# Shaping a minibinder against an IstB-like ATP-binding protein

The target is an IstB-like ATP-binding domain-containing protein from Clostridia, possibly one domain of it: MCSYRTAGLVNRLSESKKEGTLSAFMKRLLKAELILLDEFGYVPLDRTGAQLLFELISQCYEKKSLIINTNIEFSRWVNIFYDEQMTAAILDRLLHHCHLILFEGQSIRMQESSLFKSQ

The starting design is a 90-residue minibinder: MSEALRQVILSKIKMFSDIRMKVKEMERKGLHSGGPYSPATLEQFGLLARELLKMFKELIKKVKDKKKKKKYEKEAEEAEKKIEEAFGPN

Modelled complex:
């Protein structure tokens, strides 16, 4: 399991993009079977940061377990993820695991992060 | 409120509520389990649906178009009724 503070990870993704090493860094991140994004939504993101976070979440959705640890209620996410369009994209992707659980052979990855939050 | 965000919120509330209602129907027919979901997972679906409804209501407060605001308030009432039917009062 690899654990990251969300803002720090987004900054590293941004730096790797500027260096031309984003694909290699992303590939390394996705070798972990479980990724924990801590302090999710604590620091507002610019457009590039939100896009990079969305890309990471999208690549985790089919292959990896993702745990989101946050105290930030959904109603505040529109102020964190750049705009309503990006917030919609992030929510749709994060909650997609719950939708896919209706299909056999898929795991509930959001369940673990929601259980952490509810305690 | 953008159309994309409205659609995501309403569709995910419906999804969680429909799952819970399907599990209730299976239980009423004497099937042992709630399908692939533990009781803790089903409880989390209710919490997520309620968080989405809260978000929707907050976004409605910012809507300036009176006709759209009335429409969205009706949609929020319908979504809330679905949540209460599926998950009960909180």

The binder's first two helices lie against a helical patch of the target, where hydrophobic F74, A88, L91 and L95 sit among acidic E73, E84 and D92. A target strand, L100 to F103, borders the patch. All structures and effects on binding here are computed predictions, with no laboratory measurement behind them.

## 1. What do M1->L, L5->F and K54->G do together?

The design scores far below the starting one, and the model cannot place it reliably. Originally, binder M1 grazes target E84, L5 in the first helix rests against E84, T87 and A88, and K54 in the second forms a salt bridge with E73. Phenylalanine may crowd the interface, and glycine gives up the charge and may loosen the helix, but these effects cannot be separated.

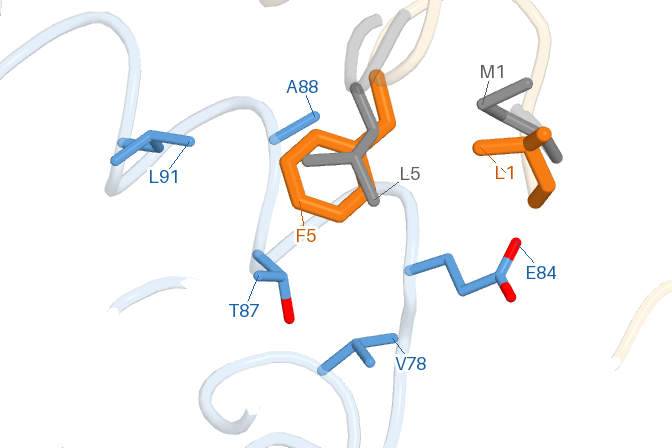
L5->F and M1->L near target E84, T87 and A88, with old side chains gray, new ones orange and target residues blue. Only one of the repeated predictions is pictured each time, with dashes for its possible hydrogen bonds; only those that persist from model to model count as bonds in the text.

## 2. How does E51->Q fare?

The predicted effect is positive, making this the best design so far. In the second helix, binder E51 lies against target F74, close to the like charge of E73. With the pose shifted, Q51 touches both and hydrogen-bonds to the F74 backbone. The neutral amide probably relieves repulsion while supplying a hydrogen-bond donor.

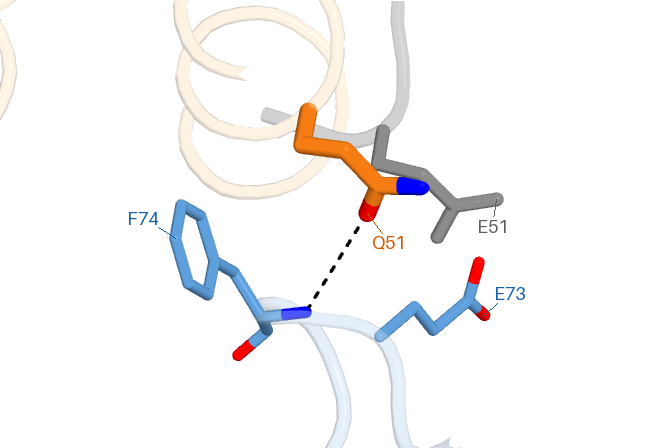
E51->Q beside target E73 and F74.

## 3. What comes of L59->K?

It scores far below the best design so far. Binder L59, in the second helix, only brushes target V78 and E84. Lysine makes a salt bridge with E84, but binder Q51 loses its hydrogen bond to F74. An exposed ion pair may be poor compensation for that bond and for a hydrophobic helix residue.

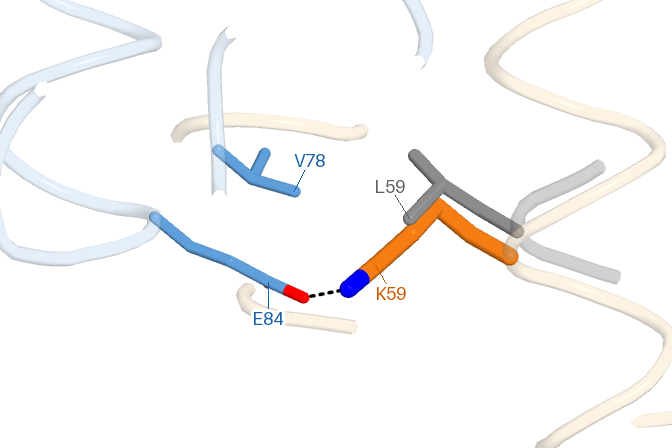
L59->K near target V78 and E84.

## 4. What happens with S2->I, L5->M and F45->Y?

Their predicted effect is strongly negative. In the binder's opening loop, position 2 loses its backbone hydrogen bond to target E84. M5 adds V78 and T87 to leucine's contacts, while second-helix Y45 and unchanged F16 draw away from target C98. The losses may outweigh methionine's reach, though no single substitution can be blamed.

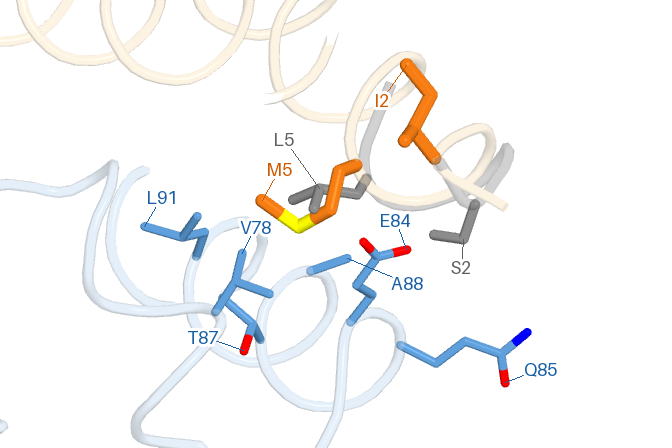
L5->M and S2->I near target V78, E84, T87 and A88.

## 5. Does A4->M make a difference?

The design scores about level with the best design so far and is not kept. First-helix A4 hardly reaches target Q85 and A88, whereas methionine lies against A88 and A89. The pose moves, with binder F16 and F45 exchanging target C98 for M110, and binder Q44 meeting I108. Gains and losses apparently cancel.

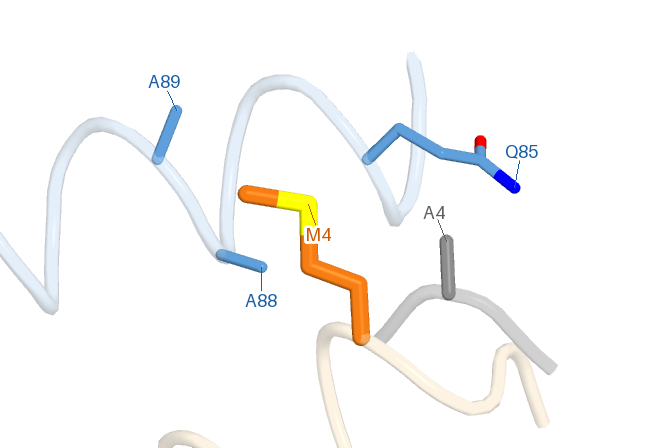
A4->M beside target Q85, A88 and A89.

## 6. What about L5->I?

The predicted effect is negative. Isoleucine keeps leucine's contacts with target E84 and A88 and adds T87, but the pose shifts and binder Q51 leaves target E73. Branching nearer the backbone may seat the first helix differently, despite the identical size.

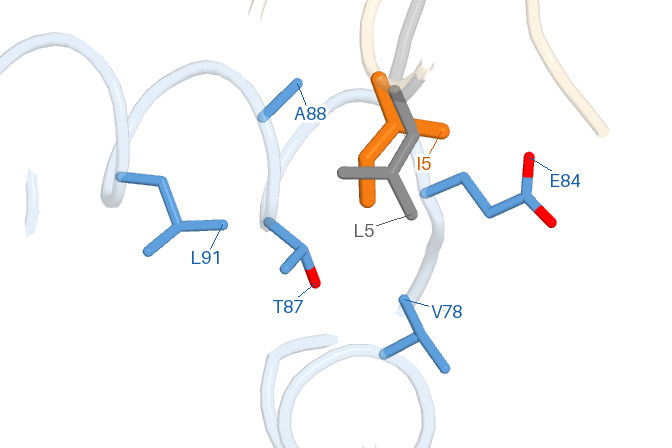
L5->I among target E84, T87 and A88.

## 7. Where does F16->V lead?

It scores far below the best design so far. The first-helix phenylalanine leans on target C98, which valine scarcely reaches. The binder shifts, and its Q51 loses both the E73 contact and the hydrogen bond to F74. The large ring seems to help position the whole binder.

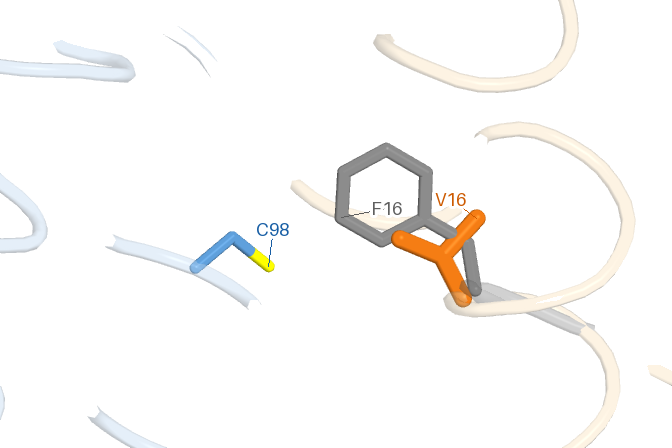
F16->V near target C98, with the old binder laid onto the new pose.

## 8. What do A4->Y, K12->H and M26->Q bring?

This design scores above the best design so far and replaces it, with all three first-helix substitutions carried forward. Y4 spreads over target Q85, A88 and A89. H12 stays against D92 and L95 without lysine's salt bridge to D92, and position 26 has no lasting target contact either way. Binder L48 and K54 also settle against target L102 and E73, respectively. Tyrosine's broad ring may help, but the credit belongs to the set.

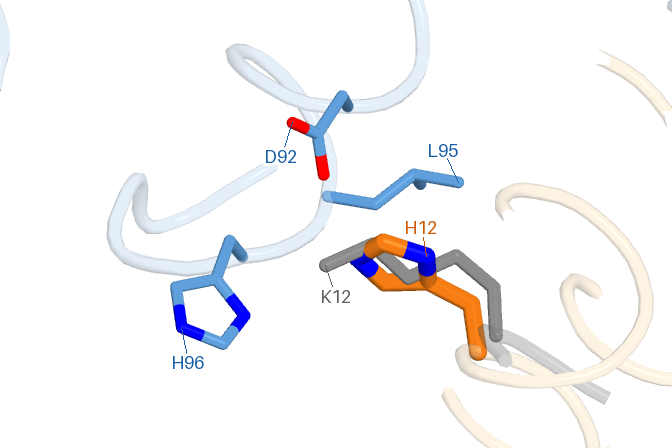
K12->H beside target D92, L95 and H96.

## 9. What is the effect of L52->D?

The predicted effect is strongly negative, and no dependable pose emerges. Binder L52, in the second helix, nestles against target F74 and L95. Aspartate would put a charge on that hydrophobic surface, probably shedding water with no partner to compensate.

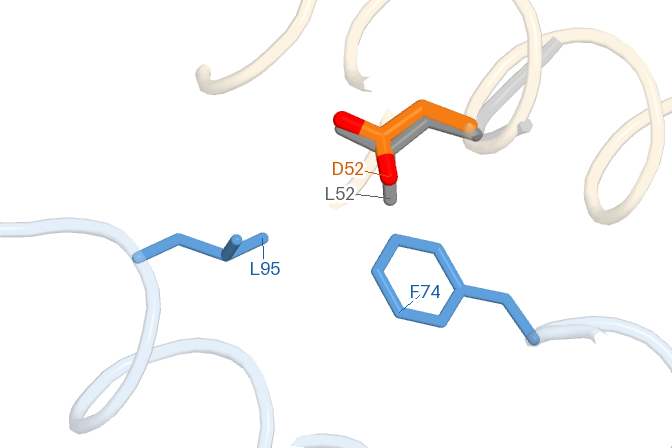
L52->D near target F74 and L95, with the variant laid onto the earlier design's pose.

## 10. Does T41->E change anything?

It scores above the best design so far and is carried forward. Neither residue at this second-helix position holds a consistent target contact. Nearby, binder Q44 gains a hydrogen bond to the backbone of target I101, and binder L48 moves from L102 to I101. The benefit looks indirect, and the contacts do not show how glutamate causes it.

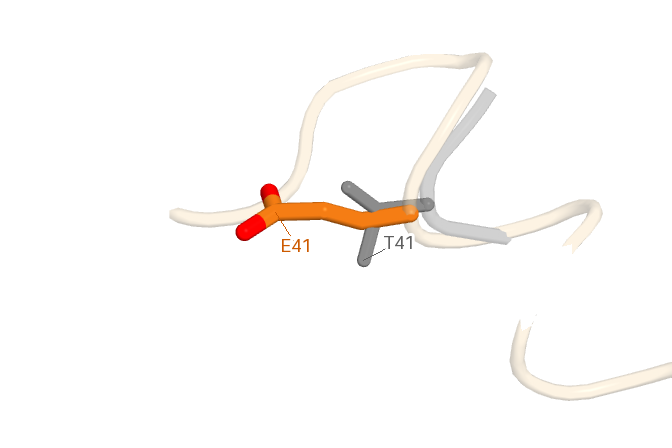
T41->E, with no target residue close enough to be drawn.

## 11. How do S2->K, Y4->K and K54->Y fare?

Together they score far below the best design so far. Binder K2 retains the backbone hydrogen bond to target E84 and also rests against it. K4 keeps A88 but lets go of Q85 and A89, while Y54 trades the E73 salt bridge for contact with S75. Either loss could matter, and neither is tested alone.

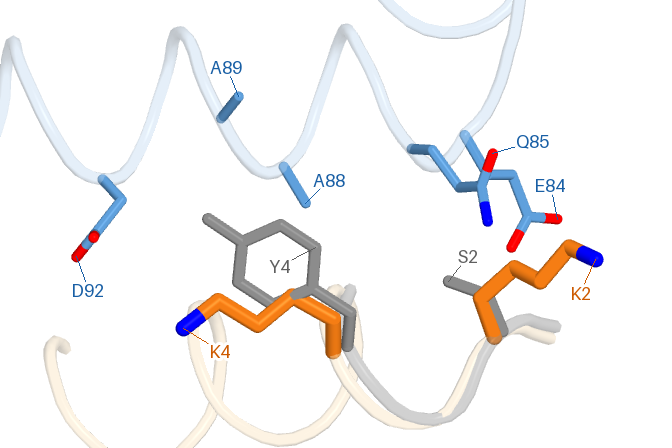
Y4->K and S2->K near target E84, Q85, A88 and A89.

## 12. What follows from Q44->W?

The predicted effect is negative. Second-helix Q44 touches target L100 and hydrogen-bonds to the I101 backbone. Tryptophan meets C98 instead, in a shifted pose that separates binder F16 from target L95 and binder L48 from I101. A slim amide appears to suit this strand better than a bulky ring.

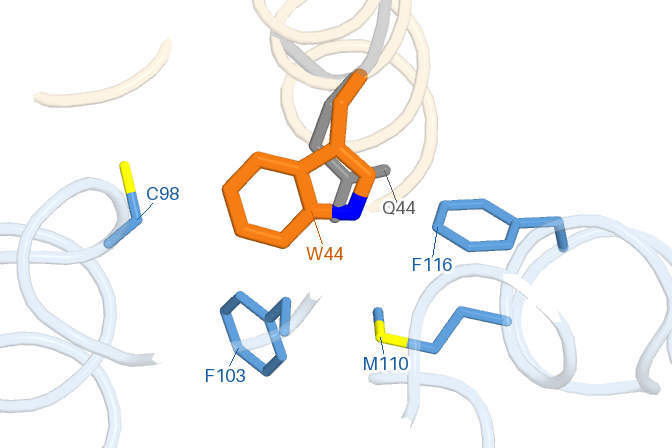
Q44->W near target C98, F103 and M110, with the old binder laid onto the new pose.

## 13. What happens with Y4->E, L5->Q and V8->Y?

The design scores far below the best design so far, and its placement is uncertain. The original first-helix residues surround target A88, with V8 also against L91 and D92. Glutamate adds charge near an acidic surface, glutamine replaces a hydrophobic side chain, and tyrosine may overfill valine's space. Any of these could contribute.

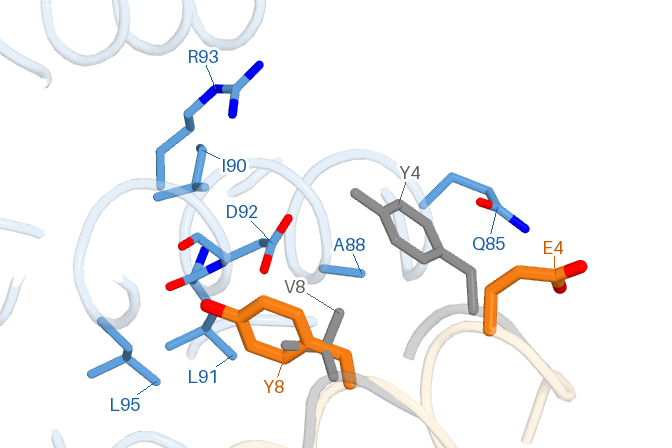
V8->Y and Y4->E near target Q85, A88, L91 and D92, with the variant laid onto the earlier design's pose.

## 14. What does L48->G do?

It scores below the best design so far. Second-helix L48 lies against target F74, L95 and I101, while glycine merely skims F74. Binder Q44 now touches I101 but loses its hydrogen bond there. Removing the side chain probably leaves a gap and makes the helix more flexible.

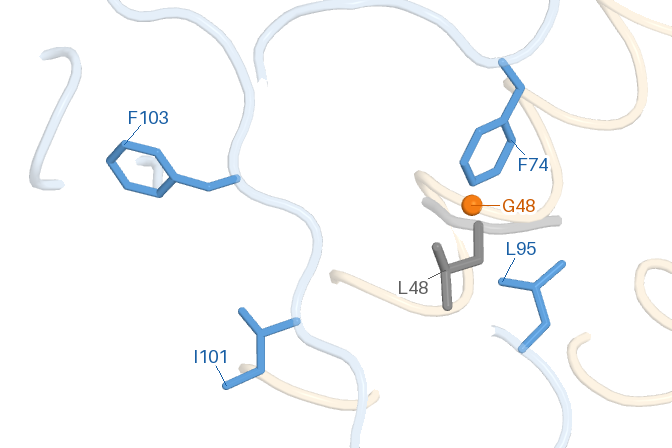
L48->G among target F74, L95, I101 and F103.

## 15. How does L5->K turn out?

The predicted effect is strongly negative, with no trustworthy pose. Binder L5 sits against target E84 and A88, so lysine might seem a partner for the acid. The position more likely needs leucine's hydrophobic shape, consistent with isoleucine also falling short.

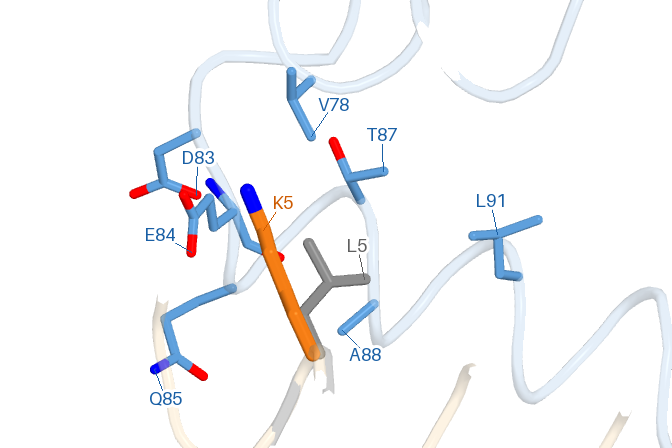
L5->K near target E84 and A88, with the variant laid onto the earlier design's pose.

## 16. What is the result of L48->M?

The predicted effect is roughly neutral, and leucine stays. Binder M48 keeps the contact with target F74 while giving up L95 and I101. Set beside glycine, this suggests that hydrophobic bulk against F74 matters more than exact shape.

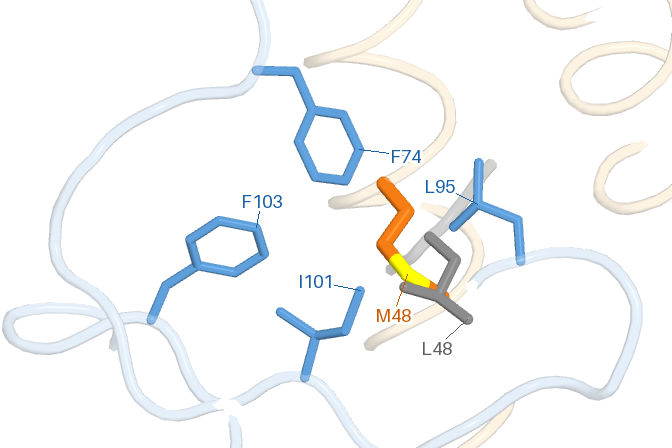
L48->M among target F74, L95, I101 and F103.

## What does this target want from a binder?

The best design overall carries A4->Y, K12->H, M26->Q, T41->E and E51->Q. It scores far above the start, with a confidently predicted interface: MSEYLRQVILSHIKMFSDIRMKVKEQERKGLHSGGPYSPAELEQFGLLARQLLKMFKELIKKVKDKKKKKKYEKEAEEAEKKIEEAFGPN

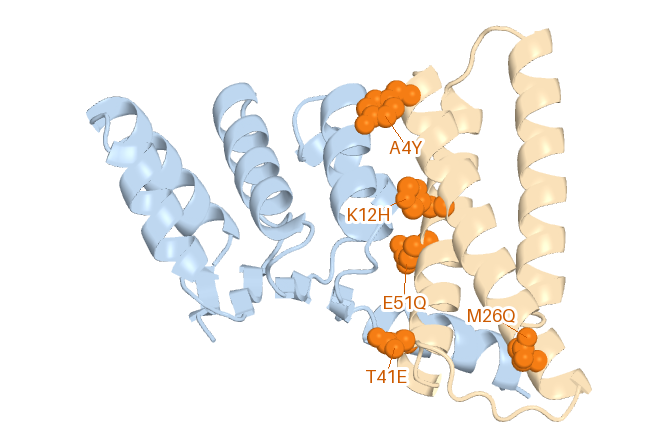
The final complex, with the target pale blue, the binder pale orange and side chains that differ from the start as orange spheres.

The predictions favor a hydrophobic center, with binder L48, L52 and M55 against target F74, and F16 against L95. Position 48 accepts methionine, while position 5, beside target A88, does best with leucine. Binder Y4, V8 and H12 cover the same target helix, although their individual contributions are untested.

At the edges, the predictions favor glutamines at binder positions 44 and 51, hydrogen-bonding to the target backbone at I101 and F74. E41 appears to help indirectly. Binder S2 and K54 keep polar links to target E84 and E73, but are changed only alongside other residues.

The predictions disfavor aspartate at binder position 52, lysine at 5 or 59, an acid facing target E73, small replacements for F16 or L48, and tryptophan at 44. An added contact or salt bridge seems worth little if it unsettles the rest of the interface.